# Design review: an antibody Fv against a phage XRE regulator

This site asks a binder to handle charge and hydrophobic surface side by side. A helix presents several arginines interspersed with small nonpolar residues, while neighbouring loops place acidic side chains around a tryptophan. The problem is to cover the nonpolar surface while satisfying the polar groups that lose water in the process. The target is a helix-turn-helix XRE transcriptional regulator from Caudoviricetes, and the binder is an antibody Fv.

Target sequence: MRYESNGLNVRVRRMMQATGITQMDLAERAGMTQGGIGHIVTGRTKMVGAEVIFKLADALECDAKWLATGEE

Starting design: VH: QVQLVQSGSELKKPGASVRISCKASGYTFTSHDINWVRQAPGQGLEWMGWISPSTGDTTYAQAFTGRFVFSLDTSVNTAYLQINSLEAGDTAVYYCARLASDITDGLDYWGQGTLVTVSS VL: QSALTQPPSASGSPGQSVTISCTGTSSGGGRYKYISWYQQHPGSAPKLIIYENSKRPSGVPDRFSGSKSGNTASLTVSGLQAEDEADYYCSSVGSNAKDVFGGGTKLTVL

Folding the sequences together gives this model.
Amino acid sequence: MRYESNGLNVRVRRMMQATGITQMDLAERAGMTQGGIGHIVTGRTKMVGAEVIFKLADALECDAKWLATGEE
Amino acid sequence: QVQLVQSGSELKKPGASVRISCKASGYTFTSHDINWVRQAPGQGLEWMGWISPSTGDTTYAQAFTGRFVFSLDTSVNTAYLQINSLEAGDTAVYYCARLASDITDGLDYWGQGTLVTVSS
Amino acid sequence: QSALTQPPSASGSPGQSVTISCTGTSSGGGRYKYISWYQQHPGSAPKLIIYENSKRPSGVPDRFSGSKSGNTASLTVSGLQAEDEADYYCSSVGSNAKDVFGGGTKLTVL
Repeated sequence: MRYESNGLNVRVRRMMQATGITQMDLAERAGMTQGGIGHIVTGRTKMVGAEVIFKLADALECDAKWLATGEE
Repeated sequence: QVQLVQSGSELKKPGASVRISCKASGYTFTSHDINWVRQAPGQGLEWMGWISPSTGDTTYAQAFTGRFVFSLDTSVNTAYLQINSLEAGDTAVYYCARLASDITDGLDYWGQGTLVTVSS
Repeated sequence: QSALTQPPSASGSPGQSVTISCTGTSSGGGRYKYISWYQQHPGSAPKLIIYENSKRPSGVPDRFSGSKSGNTASLTVSGLQAEDEADYYCSSVGSNAKDVFGGGTKLTVL
């Protein structure tokens, strides 16, 4: 997990663009504020808990392992 | 003006390696992912994967998870594709292309392509 | 193996309209929501002509139009001109930020 935060912002941003989900809708599904999603997308947030990763991956229609680590 | 300039064509033997460069200019290099796309002679476009200049993060299409390596040198705004253990089936034109940022998932600027020919 | 299916060829006479389809699989949830289209002339790199299903980059003539209904995106080239003779590819993003191209359509101007 030491390196996962360095790419999370890119992977979340790419999947938001691909699915068209808004920061508002993603925040709601992940149980976060819009500002919290903004911090992930900008890279300010380096780590998130496993429950948040699973909720993000579900909302973004991708694999949780890939979202968290960049690996399949 | 945005420009991606690739290195010149290569003639290689099977088993060799090749490294293709893609030098970017006219924009902030770290703001746009670089994608690699292969086109074998007479064939369609085949997406190989992307690399993020901001993080070094990579994603490869399944067919390209072995012998193909993306890398960067941000000090010279350049992306690289290395192909190891070349096979005859690697003969193709290889393109780099920039992902548009912010509002789209389109490849808005492309390099001119690099022909790699692998023959015995 | 492409998740995006295009006809291999299409044709029309000068001044007519031609529509090229790009059909995704119905599986995939919200994947393939946004389709891009690329034009490629022989010996040249592809050029982005449509993004987000229907939007044109600056410099692309408005006779190129795109639409999407359900799993099928369409590129329409109206007022067909000789220089429109090219290969056309649709593209989208699948799971885990992996892009896909359709197989391509050769457009012939008769």

All structures and outcomes here are computed rather than measured, with changes in binding reflecting how a structure prediction model rates each variant's interface. Numbering is sequential along each chain. Binder residues carry VH or VL, and unprefixed residues belong to the target.

In the starting design, VH D33, VH D105 and VL D99 all form salt bridges with R14, and VH D57 pairs with R11. VH W50 lies against V10 and R14, while CDR-L3 reaches A18, D63, W66 and E72. Each candidate is built on and compared with the baseline, the best design so far.

Candidate 1. The substitution is VL N96->R in CDR-L3, where the asparagine hydrogen-bonds to E72 and to the backbone and side chain of D63, and rests against D63 and W66. The candidate is predicted to bind much worse, and the baseline stays. The model finds no reliable placement for the binder. Although a positive charge looks suited to these acidic neighbours, arginine is probably too long to reproduce the close fit of a short amide.

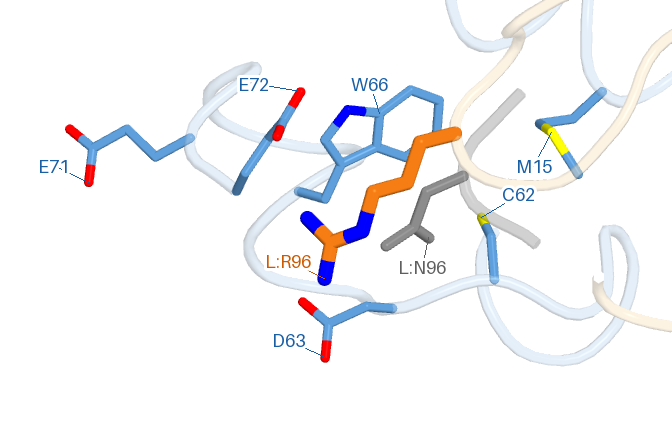
VL N96->R near D63, W66 and E72, with the old side chain in gray, the new one in orange and target residues in blue. Each close-up shows one of several predicted models, with close polar atoms joined by dashes; some don't hold up in repeat predictions, and the text doesn't count them.

Candidate 2. VL D99->M replaces a CDR-L3 aspartate that forms a salt bridge with R14. This is expected to help, and the candidate becomes the baseline. The methionine makes no consistent contact with the target, so new packing does not account for the gain. With other aspartates already near R14, removing this one may relieve a crowding of negative charge.

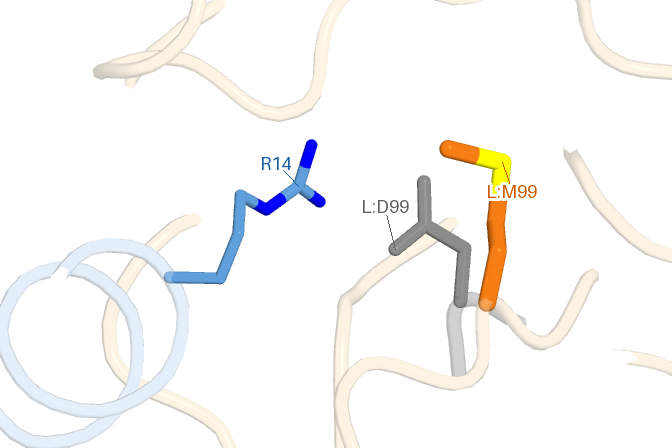
VL D99->M and target residue R14.

Candidate 3. In CDR-L1, VL R31->G removes a side chain that pairs with E61 in the baseline. Predicted binding falls sharply, so the arginine is kept. No dependable pose emerges for the variant. Glycine gives up the charge pair and adds backbone flexibility, either of which could unsettle this side of the interface.

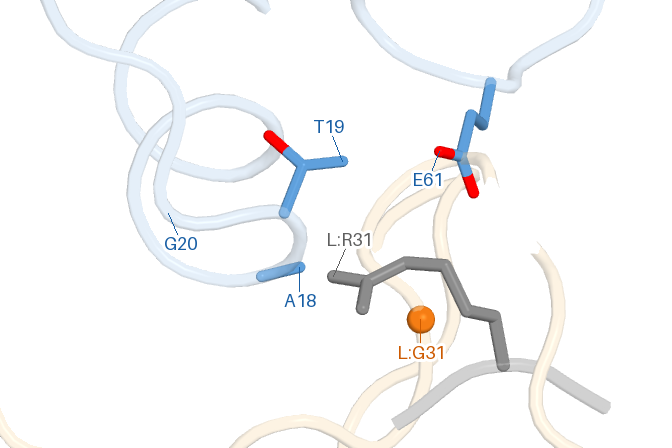
VL R31->G laid onto the earlier design's pose, with A18, T19, G20 and E61.

Candidate 4. VH D57->S changes the CDR-H2 residue that forms a salt bridge with R11. The candidate is predicted to bind better, and the substitution is carried forward alongside VL M99. Serine hydrogen-bonds to R11, and VH S52 now packs against V10. A small neutral hydroxyl plausibly satisfies the arginine at a lower cost in lost hydration, while letting the loop settle onto the valine.

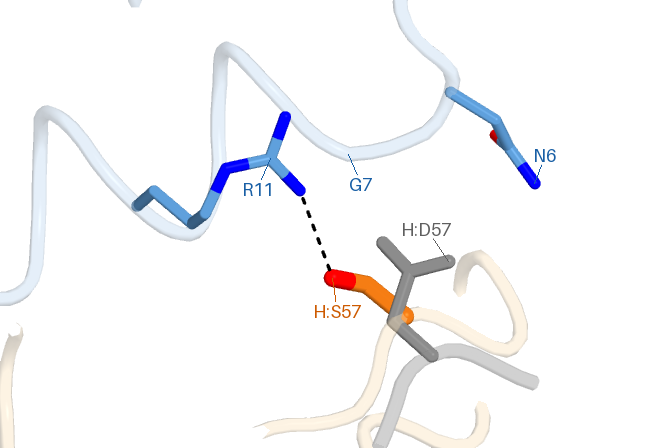
VH D57->S beside N6, G7 and R11.

Candidate 5. VH T58->E alters the next CDR-H2 position, where threonine only grazes G70. The change is expected to hurt and is not adopted. Glutamate likewise just brushes G70, and the packing of VH S52 on V10 disappears. The added charge finds no target partner, and the loss of a strand-favoring threonine may disturb the loop.

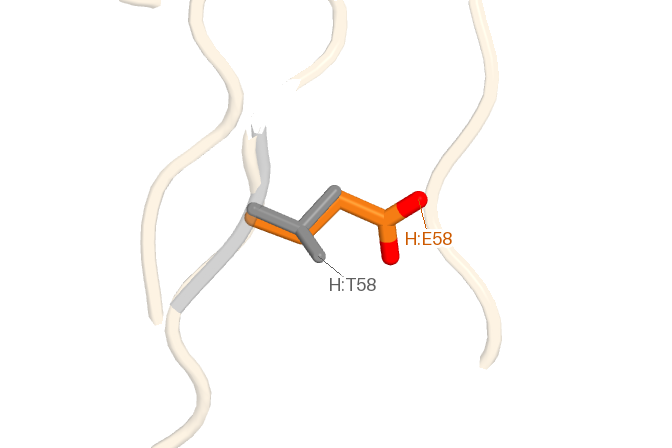
VH T58->E, with no target residue close enough to be drawn.

Candidate 6. VL N96->D substitutes an acid for the amide that hydrogen-bonds to D63 and E72 and sits against W66. A large loss of binding is predicted, and the baseline is unchanged. The model cannot place this variant with confidence. Aspartate has nearly the shape of asparagine, which points to chemistry as the cause: it lacks the side-chain hydrogen-bond donor and puts negative charge beside the target's carboxylates.

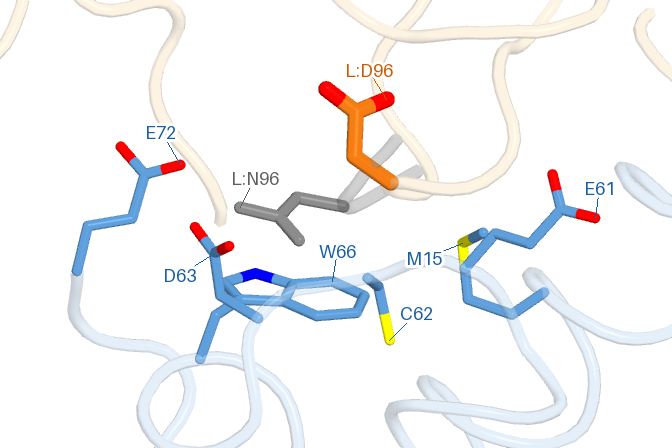
VL N96->D laid onto the earlier design's pose, near E61, D63, W66 and E72.

Candidate 7. VL Y34->N replaces a CDR-L1 tyrosine that, in the current baseline, makes only glancing contact with Q17. This is expected to hurt considerably, and the tyrosine stays. Asparagine gains a hydrogen bond to the Q17 backbone, but VH W50, VH S52 and VH T55 all lose their packing on V10. Because those losses are on the other chain, the ring may help set the arrangement of the loops or the angle of approach.

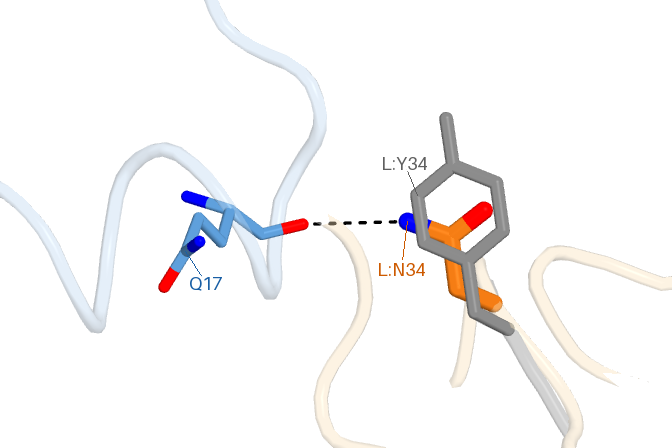
VL Y34->N next to Q17.

Candidate 8. VL G94->S adds a side chain at a CDR-L3 position that lightly touches M15. The result is predicted to bind far worse, and glycine is retained. There is no trustworthy pose from which to read a cause. Glycine may allow a backbone conformation or a tight approach needed to position VL N96.

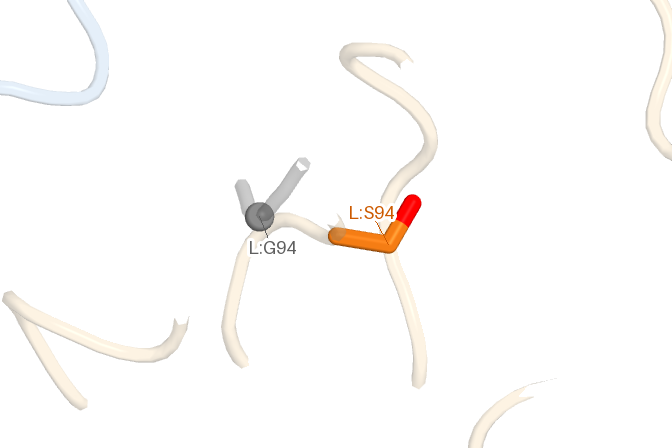
VL G94->S, with no target residue near enough to show.

Candidate 9. VL N96->F puts an aromatic ring in place of the amide that engages D63, W66 and E72. Predicted binding drops steeply, leaving the baseline in place. Phenylalanine packs against those same residues but cannot hydrogen-bond to them. The binder shifts, VH S52 loses V10, and VH T55 loses both G7 and V10. Covering the acidic groups without satisfying them is apparently a poor trade.

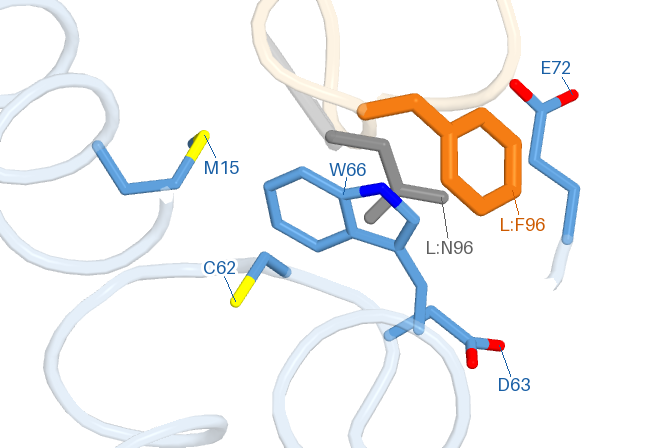
VL N96->F among M15, D63, W66 and E72.

Candidate 10. VL Y34->I exchanges the tyrosine at the edge of Q17 for a branched aliphatic residue. This candidate is predicted to bind much worse and is set aside. Isoleucine skims Q17 and A18, so the direct contacts do little to explain the loss. Since neither a small polar residue nor an aliphatic one replaces the tyrosine, its broad ring likely has a structural role.

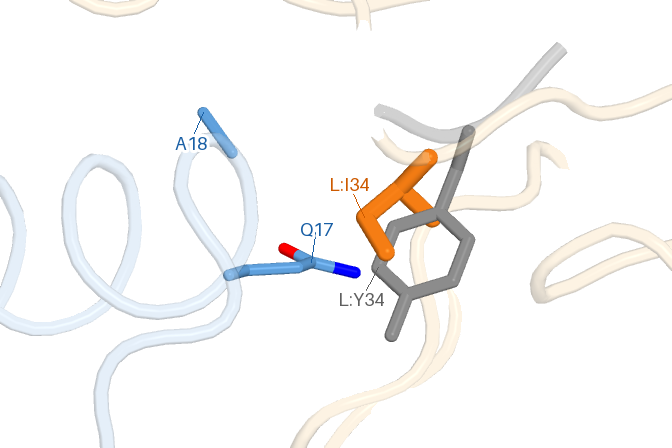
VL Y34->I near Q17 and A18.

Candidate 11. VL G29->V changes a CDR-L1 glycine with no persistent target contact. It is expected to hurt, so the baseline holds. Valine makes marginal contact with E61, while VL N96 loses its packing and side-chain hydrogen bond with D63, and VH T55 comes off V10. A branched residue may reshape this glycine-rich loop and disturb neighbouring CDR-L3.

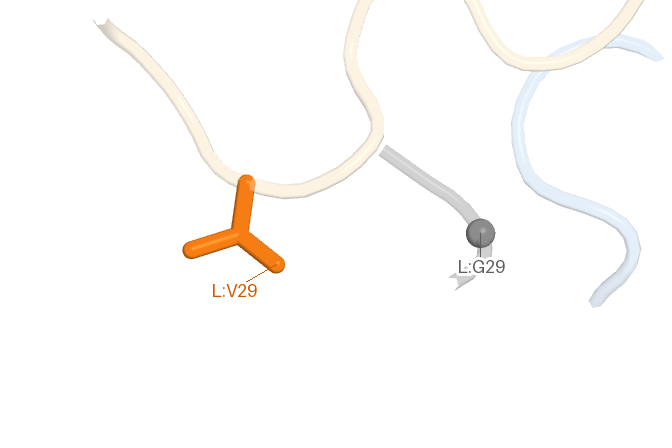
VL G29->V with the old binder laid onto the new pose and no target residue close enough to be drawn.

Candidate 12. VL N96->T offers a small hydroxyl side chain where asparagine links D63 and E72 and leans on W66. The prediction is for much weaker binding, and asparagine remains. Threonine keeps W66 and the hydrogen bond to E72 but loses D63, and the pose moves. VH S57 gains V10, VH A100 makes a backbone hydrogen bond to Q17, and VL Y34 meets T19. However, VH W50 and VH S52 leave V10, and VH T55 leaves G7. Taken with the arginine, aspartate and phenylalanine results, this suggests that the position needs both the reach and the donor group of asparagine.

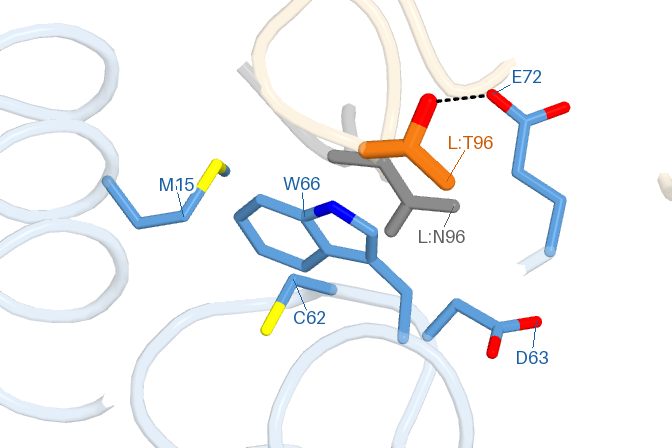
VL N96->T with D63, W66 and E72 nearby.

Candidate 13. VH S54->V places a nonpolar side chain in CDR-H2, where serine is just within reach of V10. The candidate is predicted to bind worse and is not kept. Valine finds no stable contact, and neighbouring VH T55 loses its packing on V10. The serine probably suits the shape of this turn better than a branched residue does.

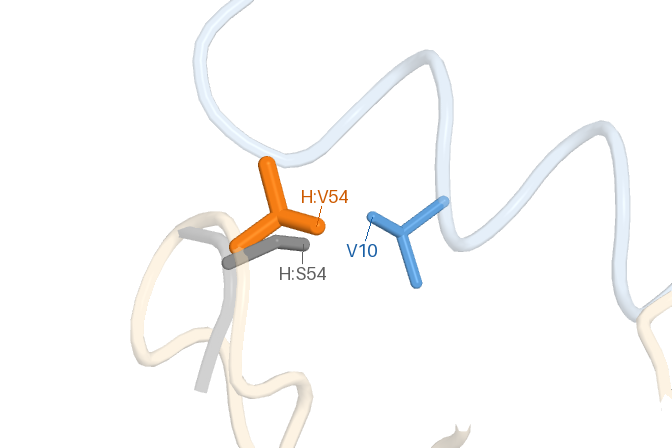
VH S54->V and target residue V10.

Candidate 14. VH D33->I replaces a CDR-H1 aspartate that pairs with R14 in the starting design but only grazes V10 and R14 in the current baseline. This is expected to help greatly, and the candidate becomes the new baseline. Isoleucine packs against both V10 and R14, and VH D102 gains a backbone hydrogen bond to R14. The likely benefit is that a poorly paired charge gives way to a hydrophobic group, which suits the valine and the aliphatic stretch of the arginine side chain.

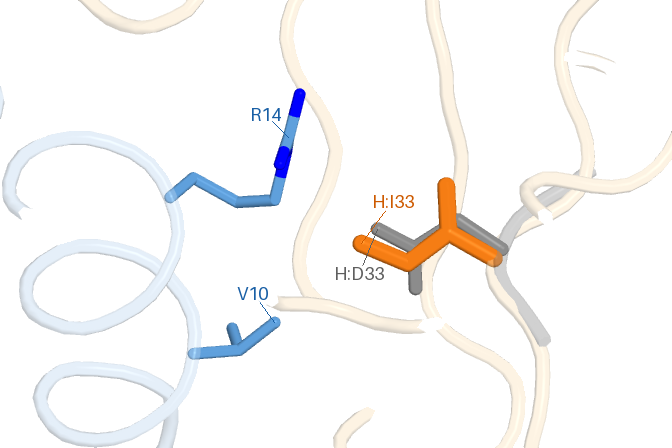
VH D33->I facing V10 and R14.

Candidate 15. VH W50->Y reduces the size of the CDR-H2 aromatic that packs on V10. A large drop in predicted binding follows, so tryptophan is retained. Tyrosine loses V10 and makes only slight contact with W66. VH S52 also leaves V10, and VH D102 loses its backbone bond to R14. A salt bridge from VH D105 to R14 and a backbone bond from VH I103 to Q17 appear but do not compensate. The larger indole seems necessary to keep V10 covered.

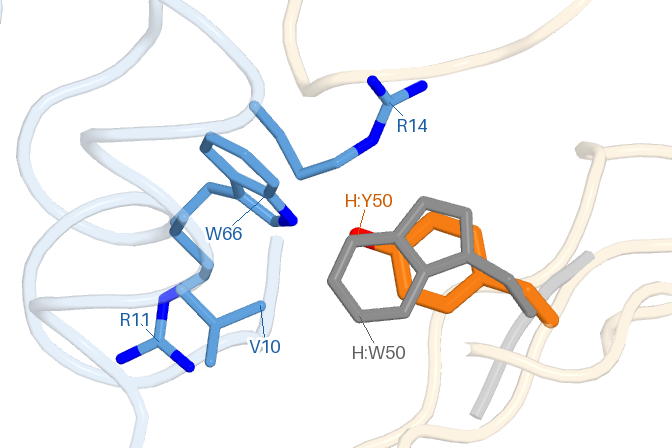
VH W50->Y with V10, R11, R14 and W66.

Candidate 16. VH I33->R puts a long cation where isoleucine packs against V10 and R14. It is expected to hurt badly, and isoleucine stays. The model settles on no credible pose. Repulsion from R11 and R14 and the loss of compact packing are likely causes, consistent with isoleucine outperforming both charged residues tried here.

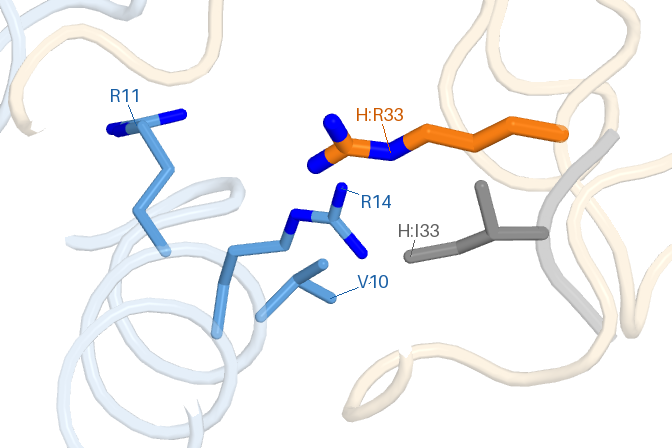
VH I33->R near V10, R11 and R14.

The best design overall is candidate 14, which combines VL D99->M, VH D57->S and VH D33->I. It is predicted to bind far better than the starting design, and its interface is modelled with confidence.

Final design: VH: QVQLVQSGSELKKPGASVRISCKASGYTFTSHIINWVRQAPGQGLEWMGWISPSTGSTTYAQAFTGRFVFSLDTSVNTAYLQINSLEAGDTAVYYCARLASDITDGLDYWGQGTLVTVSS VL: QSALTQPPSASGSPGQSVTISCTGTSSGGGRYKYISWYQQHPGSAPKLIIYENSKRPSGVPDRFSGSKSGNTASLTVSGLQAEDEADYYCSSVGSNAKMVFGGGTKLTVL

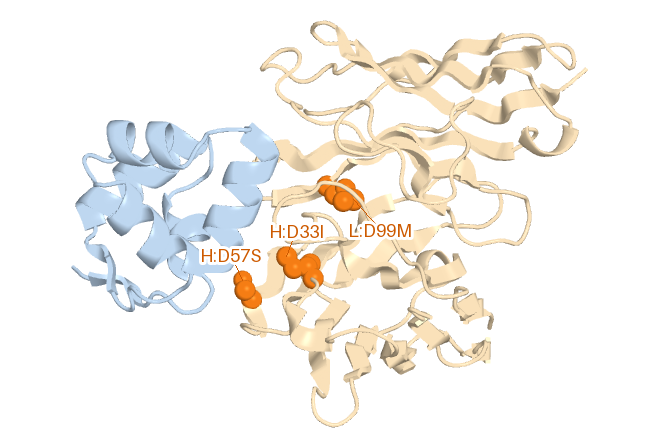
The whole final complex, with the target in pale blue, the binder in pale orange and side chains that differ from the start as orange spheres.

On the target's helix, the predictions favor close packing around V10 and R14. VH I33 supplies a branched hydrophobe against both, VH W50 a large aromatic against V10, and VH L99 further nonpolar cover for R14. Small polar residues complete this face, with VH S52 on V10, VH T55 on G7 and VH S57 hydrogen-bonding to R11. Every retained substitution removes an aspartate that starts out paired with an arginine, so matching each positive charge with an acid is not favored. Selected charge pairs still have a place, including VH D102 with R13 and VL K98 with E72.

At the acidic loops, the predictions favor a short neutral amide at VL N96, bonded to D63 and E72 and resting on W66. VL A97 and VH T59 also engage W66, VL S95 bonds to the E61 backbone, and VL V93 and VL K33 cover A18 and T19. They also favor keeping VL R31, the ring of VL Y34 and the glycines at VL 29 and VL 94, even where direct contact is sparse. The changes to avoid are charge at VH 33, an acid at VH 58, valine at VH 54, a smaller ring at VH 50, and anything that trades away the V10 packing or the D63 hydrogen bonds for new contacts elsewhere.